# Reading a nanobody interface, one replacement at a time

The target is probable nicotinate-nucleotide adenylyltransferase from Hyphomicrobiales.

Target sequence: MWCAAKARLGPPSLPAPVYPHARVRLPYVAPGQSVGLYGGSFDPVHDGHLLVAEQALKVLKLDWVWWLVTPGNPLKNHDPAHSLEARMAAVRSQARHPRRKVLSVEDQLGVRYTADTVAMLTTMRPDVRFVWLMGADNLAGFHRWYQWRSIAARVPIAVIDRPGSRHASLSAPAAQAMAKNRLDGEDACLLSHLQPPVWTFIRGPLSPLSSSAIRAANASQTV

Starting nanobody, numbered sequentially like the target: QVQLQESGGGLVQAGGSLRLSCAASGNLRYIVDFGWYRQAPGKERELVASITIDGFTDYADSVKGRFTISRDNAKNTVYLQMNSLKPEDTAVYYCAAYEGHDGYGGPPSEDSAQYWGQGTQVTVSS

Modelled complex:
């Protein structure tokens, strides 16, 4: 399976730069490399999350996946069941792919929203081809994310469907609003080279491994 | 903090109209959604309508075609235009506000609202 050389280079980003107020330690990435950004609480991480990251690396031909573990969401009525340190350690232990990094960037930046994180990362590293990764369940509510159009304007978005989470995701409000910016899933390997707004929907595998991952994830949930 | 103040409630005859307002103040930087909820005596609070900053709306089936939610972002005010009112619309109406989601999908729910107004009574007489 061959991906064409860069299909196109779009104009420079139009959104204004956003600089962090403090120094942020980021993993080394060479100029021009691609990085999938996979954010979440991962409380705890499960096989559904692992599937998203593995599919992203394979299908999008990414150089890296950064797992962005959030410190917590003060807007919810409950705290995470596990500490940030424990959740990051669990991700490191379970996501054993050599091209993964586990970060708590939001903690370093002092922000809580993806839009701020994406704006700052793209400002700090305009030479990196960032792609936002999310599950199909995230797409259903994406229009309710803080400044979701800013996220879509700054980075390409990959929505990865998991077995057992089949919903009418393409009918979601954000998917309809971005319909004319949708890249065919067969061209997903081009996504990181395209100028935002652009997104693609990737169907998950139907293999026995994927089925086992879903059952294991359900068995690991706690009260 | 965010404060929400409802107004415009009152007594109205069936078939009539009423317009509720919700004025939002405080630190609104992270507010992405507003919703109107209602609670009739002895019933659970239910979502009536919601609107995002981008204008995406959602309505309960019982009010579709009769109620219209709108917002004026310059005034930080949300409106609920209620037409063709029925006695079953009698309830305390609450404005609610939501800060942005941090990456977890799902429909808006009462449990996800961070801020609530005090409520305004709407009474529809037969």

No binder described here has been made or tested: the structures are computed models, and the effects on binding are predictions.

## The CDR3 loop

What happens when E99N + Y104R + G105D alters three positions in CDR3? In the starting design, binder E99 packs against target L75 and hydrogen-bonds to target Y113. Y104 packs on target G40, while G105 only grazes target N138.

The predicted affinity is essentially unchanged, so the starting design remains the parent. N99 keeps just a light touch on L75. R104 reaches target G39 and W132, hydrogen-bonds to T114 and pairs its positive charge with target E106. The D105 side chain hydrogen-bonds to target S41, and neighbouring binder D102 gains hydrogen bonds to T114. Perhaps these polar gains merely offset what E99 gives up.

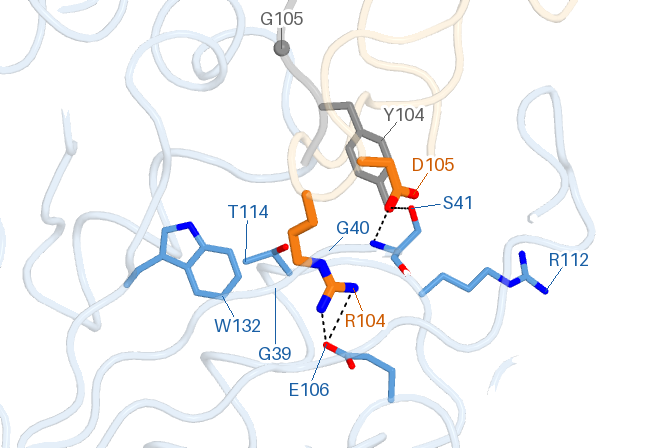
Close-up of Y104R and G105D, with the old binder laid onto the new pose: old side chains are gray, new ones orange, and target residues G39, G40, S41, E106, R112, T114 and W132 blue. Each close-up shows one of several predicted models, with close polar atoms joined by dashes; only those that persist from model to model count as bonds in the text.

What does G100P + H101L + Y104R do to the same loop? In the parent, G100 makes only slight contact with target L75, Y113, R144 and Y146. H101 shares a backbone-to-backbone hydrogen bond with target R144 and packs on W145; Y104 rests on G40.

This trio is expected to enhance affinity, and it becomes the parent. The whole pose shifts. P100 packs on target Y113 and its backbone hydrogen-bonds to the same residue. The backbone of L101 bonds to N73 while its side chain lies against K76, and R104 now packs on W145. The long arginine side chain may suit that broad aromatic surface, but the three replacements arrive together and their shares cannot be separated.

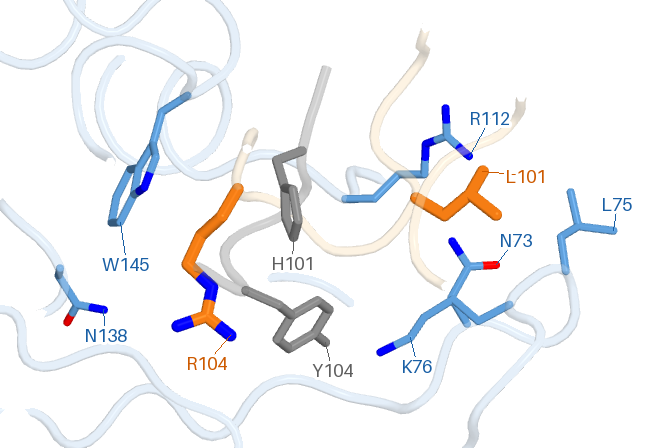
Close-up of Y104R and H101L, with the old binder laid onto the new pose and target residues N73, L75, K76, R112, N138 and W145 drawn.

How does the new parent respond to L101H + E110V? L101 has the N73 and K76 contacts just described. E110, further along CDR3, has no steady contact with the target.

The modelled interaction gets stronger, and this pair is carried forward. H101, the residue the starting design had here, now packs on target P74, and its backbone hydrogen-bonds to R112. Nearby, binder G103 gains a backbone-to-backbone hydrogen bond with target Y146. There are costs: D33 no longer packs on R144, nor P100 on Y113. A polar, aromatic histidine may fit this stretch better than leucine. V110 still touches nothing steadily, so any contribution from it goes unexplained by the contacts.

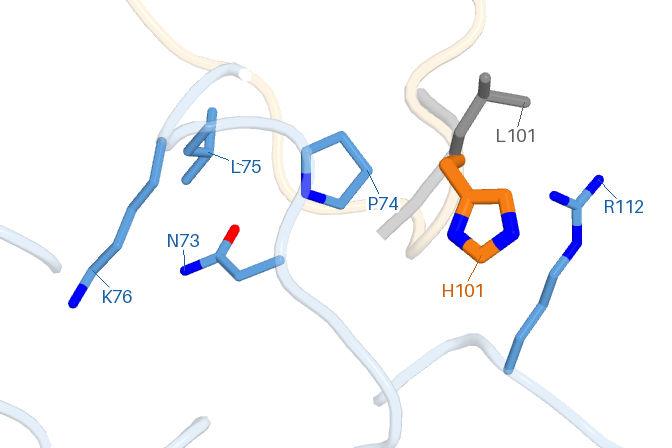
Close-up of L101H, with target residues N73, P74, L75, K76 and R112 drawn.

Can position 112, near the end of CDR3, take a negative charge through S112D? In the parent, S112 has no steady contact with the target.

The replacement is predicted to bind more weakly, and the parent stays. D112 does form a salt bridge with target K76, as opposite charges should. The pose shifts, however: G103 loses its backbone hydrogen bond with Y146, R104 leaves W145, and V32 in CDR1 no longer packs on R144. The new charge pair probably does not repay those losses, even though P100 and H101 pick up packing on Y146 and K76.

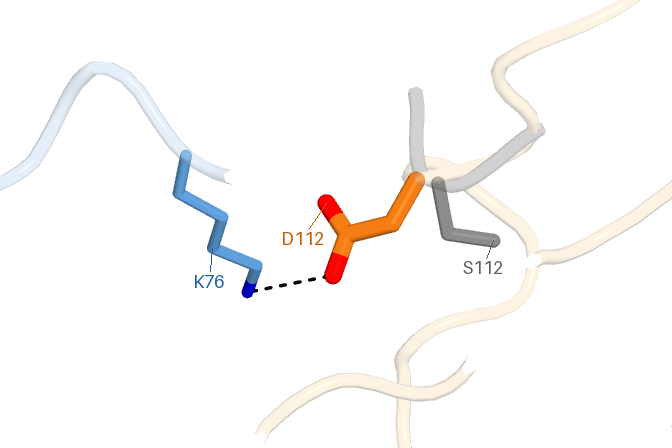
Close-up of S112D, with target residue K76 drawn.

## CDR2 and CDR3 together

What if CDR2 and CDR3 change at once, with D54E + E99L + P108F? In the parent, D54 in CDR2 hydrogen-bonds to target W148 and forms a salt bridge with R149. In CDR3, E99 is now paired with target R112, and P108 packs on R144.

The trio is predicted to destabilize the complex severely, so the parent is kept. The model offers no dependable placement for the altered binder, which means its new contacts cannot be read. One plausible factor is that L99 has no charge to offer R112. D54E keeps its charge but lengthens the side chain, and P108F adds bulk; nothing here separates the three effects.

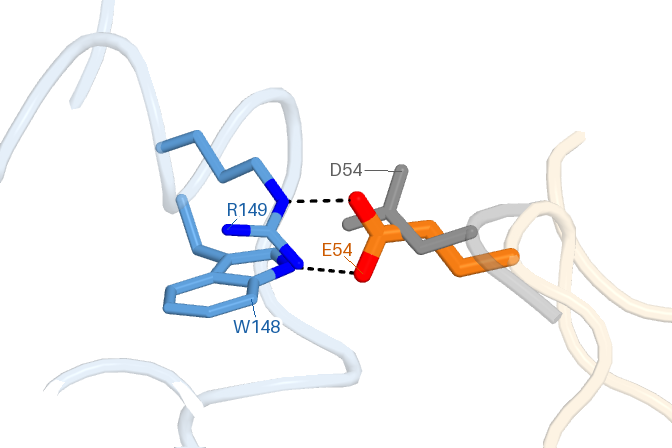
Close-up of D54E, with target residues W148 and R149 drawn.

And what of D54T + D102Y + G103R? D54 has the same two partners, W148 and R149. D102 makes only light contact with target G72, N73, R112, Y113 and T114, while G103 holds its backbone hydrogen bond with Y146.

Affinity is expected to fall sharply, and the parent stands. Again the model settles on no trustworthy arrangement. T54 cannot supply the negative charge that faced R149, and the two CDR3 replacements put large side chains where small ones sat. Either change could contribute, but this round cannot say which matters most.

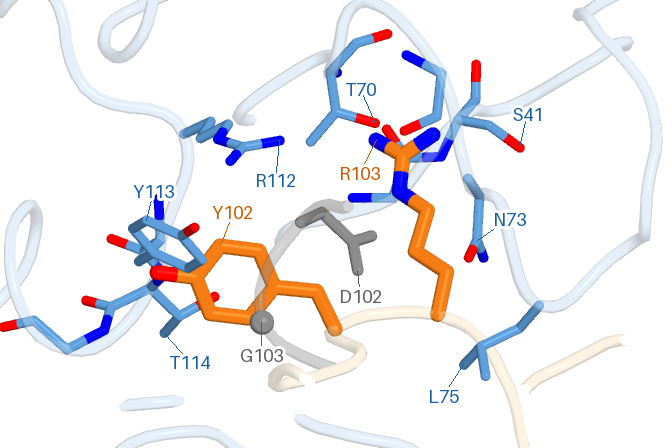
Close-up of D102Y and G103R, with the variant laid onto the earlier design's pose and target residues G40, S41, T70, G72, N73, L75, R112, Y113, T114 and A115 drawn.

## CDR1 and CDR2

Does CDR1 tolerate Y30V + V32D? In the parent, Y30 packs on two target tyrosines, Y113 and Y146, and V32 packs on R144 and Y146.

The modelled interaction gets much weaker, and the parent is retained. V30 loses steady contact with the target, and D32 only brushes Y146. As the pose shifts, E99 loses its salt bridge with R112, and the backbone hydrogen bonds from G103 to Y146 and from G105 to R144 disappear. P100 and H101 gain some packing, evidently not enough. A likely contributor is that valine is too small, and lacks the ring, to replace tyrosine against two aromatic neighbours.

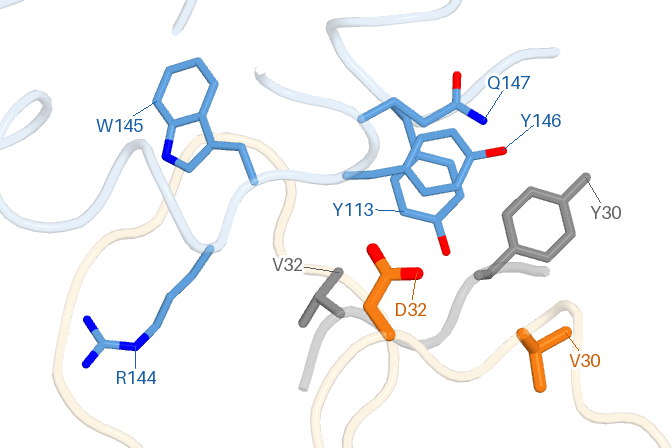
Close-up of V32D and Y30V, with target residues Y113, R144, W145, Y146 and Q147 drawn.

What does trimming CDR2 with T57A change? T57 has no steady contact with the target in the parent.

Nothing much: predicted affinity is about level, and the parent carries on. A57 has no steady contact either. Removing a small polar side chain that meets no partner would be expected to matter little.

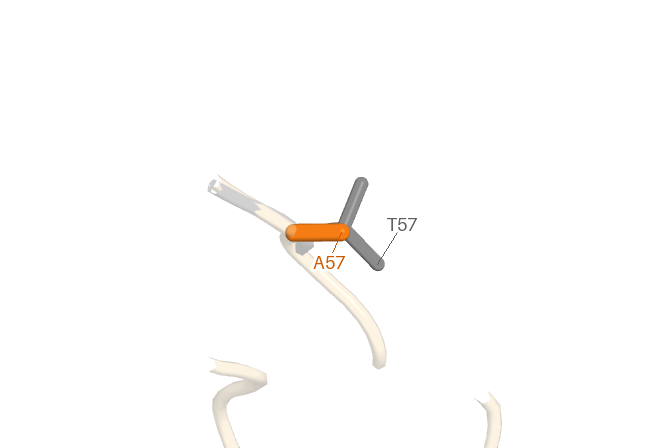
Close-up of T57A, where no target residue is close enough to be drawn.

What if CDR1 gives up a charge through D33Q? In the parent, D33 forms a salt bridge with target R144.

The replacement is predicted to bind more tightly, and it joins the parent. Q33 hydrogen-bonds to R144 and also packs on it, while V32, T52 and P108 stop packing on that residue. Glutamine is neutral but longer than aspartate, so it may gain more from contact along the arginine than it loses in charge attraction.

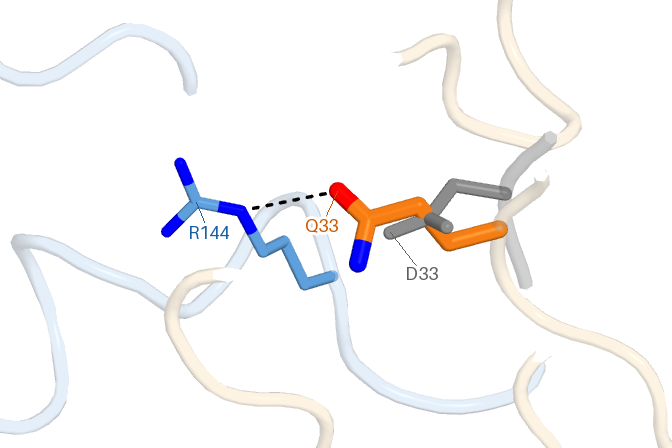
Close-up of D33Q, with target residue R144 drawn.

## CDR3 and its neighbours

Is there room for a single methyl group in CDR3, as in G103A? In the parent, G103 makes a backbone-to-backbone hydrogen bond with target Y146.

The change is predicted to destabilize the complex strongly, and the parent remains. That hydrogen bond vanishes, and A103 merely skims target T70, R112, Y113 and T114. Two contacts with R144 also go: the hydrogen bond from Q33 and the backbone one from G105. Glycine is the only residue without a side chain, so even alanine's methyl may crowd this spot.

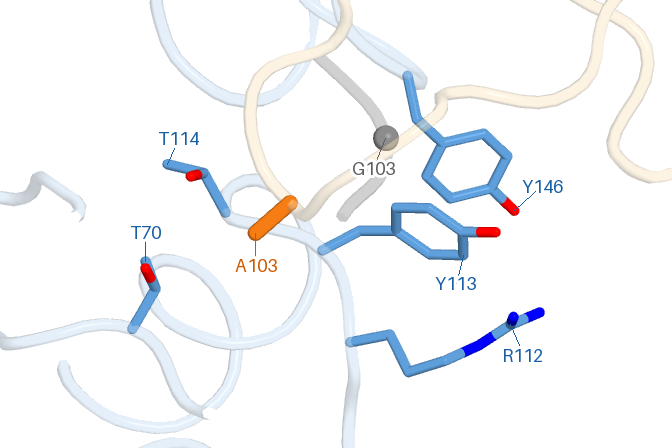
Close-up of G103A, with target residues T70, R112, Y113, T114 and Y146 drawn.

Can methionine serve in both CDR1 and CDR3, as Y30M + E99M? Y30 packs on target Y113 and Y146. E99 now makes only slight contact with R112 and Y113.

Affinity is expected to drop heavily, so the parent is unchanged. M30 still packs on both tyrosines, and M99 lightly touches L75, but G105 loses its backbone hydrogen bond with R144. Methionine has bulk without an aromatic ring, which may make it a poorer partner for the tyrosines. The charge lost at 99 could matter too, and this pair does not divide the blame.

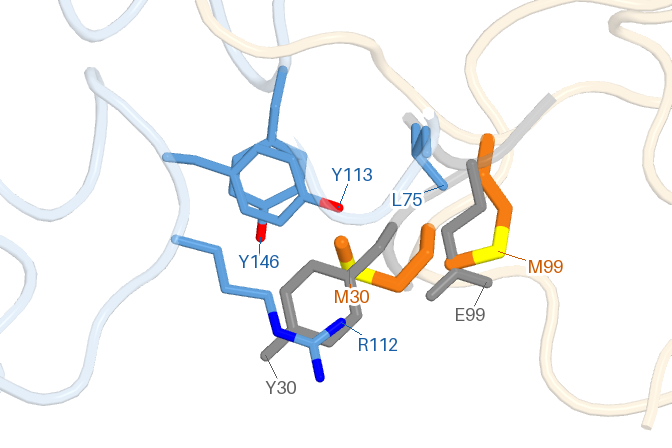
Close-up of Y30M and E99M, with target residues L75, R112, Y113 and Y146 drawn.

Would P107D, which puts an acid near target R144, alter binding? In the parent, P107 touches R144 only lightly.

The predicted complex is weaker, and the parent holds. D107 still touches R144 only lightly, with no salt bridge, and D54 over in CDR2 stops packing on R149. That small change does not fully explain the result, though replacing a rigid proline may loosen the loop.

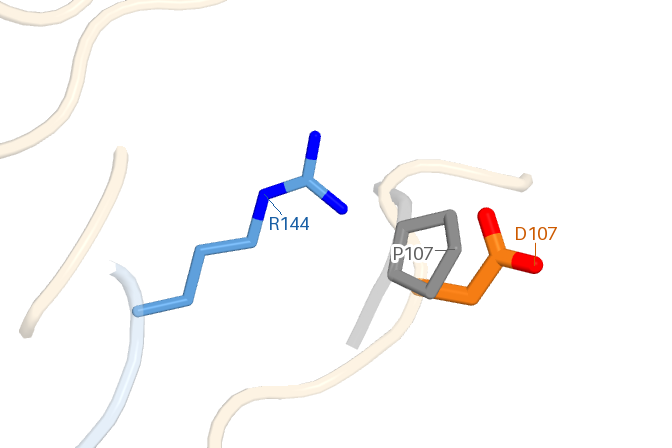
Close-up of P107D, with target residue R144 drawn.

## CDR2 alongside the other loops

What follows from F56N + G105S + P108Y? F56 in CDR2 packs on target H143, W148 and P173. In CDR3, G105 shares a backbone hydrogen bond with R144, which P108 just touches.

Binding is predicted to weaken greatly, and the parent is kept. No reliable placement emerges, so the new contacts are unknown. Asparagine is smaller and more polar than phenylalanine, a likely poor match for the largely nonpolar surface around W148 and P173. The two CDR3 replacements may add to the damage.

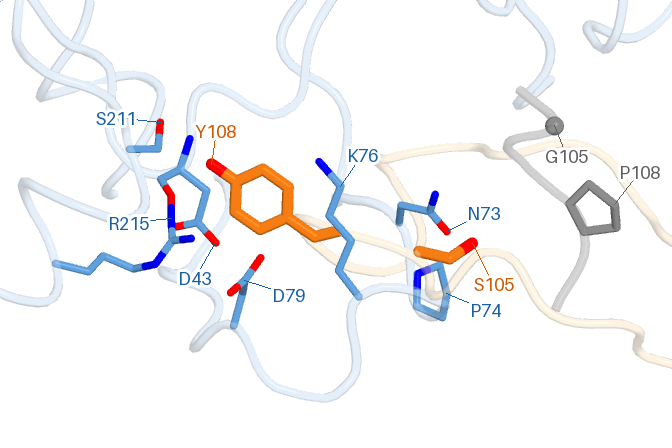
Close-up of G105S and P108Y, with the variant laid onto the earlier design's pose and target residues D43, N73, P74, K76, D79, S211 and R215 drawn.

How does R29F + D54E + F56L fare, with gentler swaps in CDR2? R29 in CDR1 only grazes target Y146. D54 hydrogen-bonds to W148 and both packs on and forms a salt bridge with R149; F56 has the three partners named above.

The modelled interaction becomes far weaker, leaving the parent in place. Once more, the binder's position cannot be trusted. L56 is nonpolar but lacks the aromatic ring, which may matter beside W148. E54 preserves the charge, so charge alone does not account for the outcome, and the trio leaves the cause open.

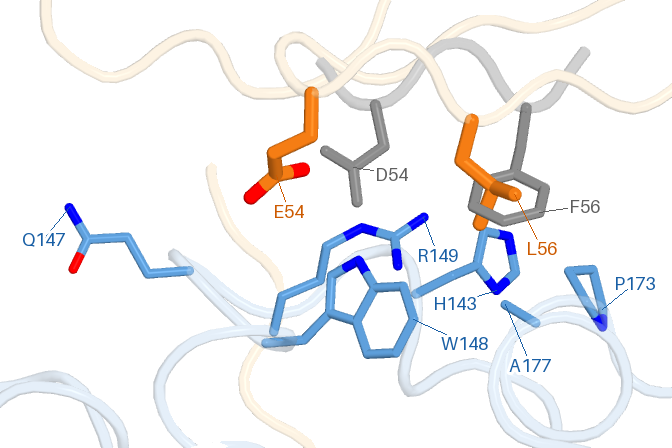
Close-up of F56L and D54E, with target residues H143, Q147, W148, R149, P173 and A177 drawn.

## Tyrosine and glutamine in CDR1

What does Y30V do on its own? Y30 packs on target Y113 and Y146 in the parent.

It is expected to reduce affinity by a wide margin, and the parent stays. V30 keeps its packing on Y113 but loses Y146; V32 gains contact with R144, which does not make up for it. With no other replacement present, the loss belongs to position 30, and it fits the idea that a large aromatic side chain is needed between these tyrosines.

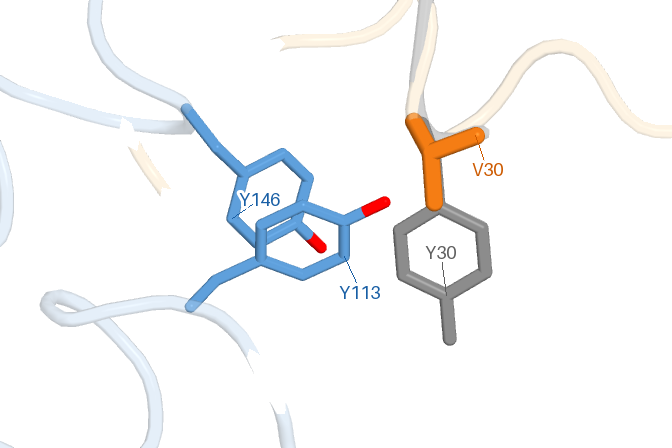
Close-up of Y30V, with target residues Y113 and Y146 drawn.

And what does Q33A reveal about the neighbouring contact? Q33 hydrogen-bonds to target R144 and packs on it.

The shortened version is predicted to bind more weakly, so the parent is kept. A33 has no steady contact with the target, and D54 stops packing on R149, although P108 regains packing on R144. Alanine is too short and nonpolar to do glutamine's work, which probably explains the loss.

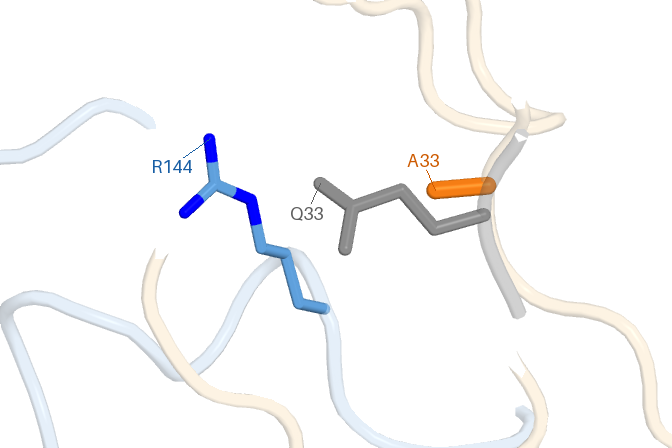
Close-up of Q33A, with target residue R144 drawn.

The best design is therefore the last parent, which carries D33Q + G100P + Y104R + E110V relative to the start. Its predicted affinity is far stronger than that of the starting nanobody.

Best design: QVQLQESGGGLVQAGGSLRLSCAASGNLRYIVQFGWYRQAPGKERELVASITIDGFTDYADSVKGRFTISRDNAKNTVYLQMNSLKPEDTAVYYCAAYEPHDGRGGPPSVDSAQYWGQGTQVTVSS

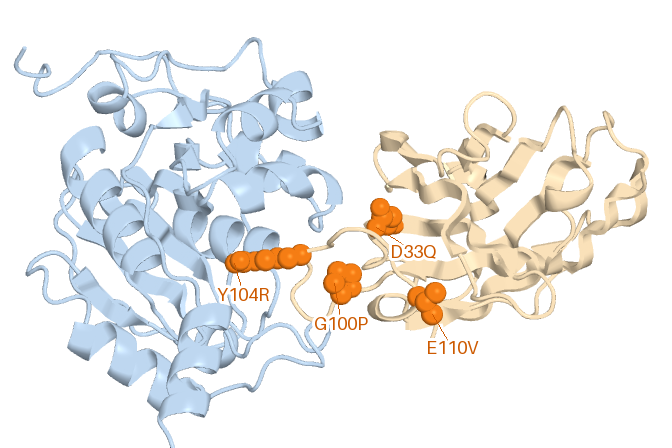
The whole final complex, with the target pale blue, the binder pale orange, and the side chains that differ from the start shown as orange spheres.

## What this target wants from a binder

The predictions favor a large aromatic side chain at position 30, facing target Y113 and Y146. Valine alone costs a great deal there, and methionine also appears in a losing pair. At 33, they favor glutamine, which can both hydrogen-bond to and pack on R144; aspartate and alanine both rank lower.

In CDR2, the best model keeps D54 against W148 and R149, F56 against H143, W148 and P173, and D58 in a salt bridge with R144. Replacements at 54 and 56 fare badly every time, but always in company, so keeping an acid of aspartate's length and an aromatic ring is a sensible default, not a proven need. D58 is never varied.

In CDR3, glycine at 103 is the clearest requirement: even alanine is predicted to be very costly. Histidine at 101, near R112, and arginine at 104, against W145 and T114, belong to the favored design, though neither is tested alone. G105 offers a backbone hydrogen bond to R144 and is best left in place until it is tested singly.

The predictions also advise against adding acids simply because a basic residue is near. D112 finds K76 and D107 sits by R144, yet both are expected to weaken binding.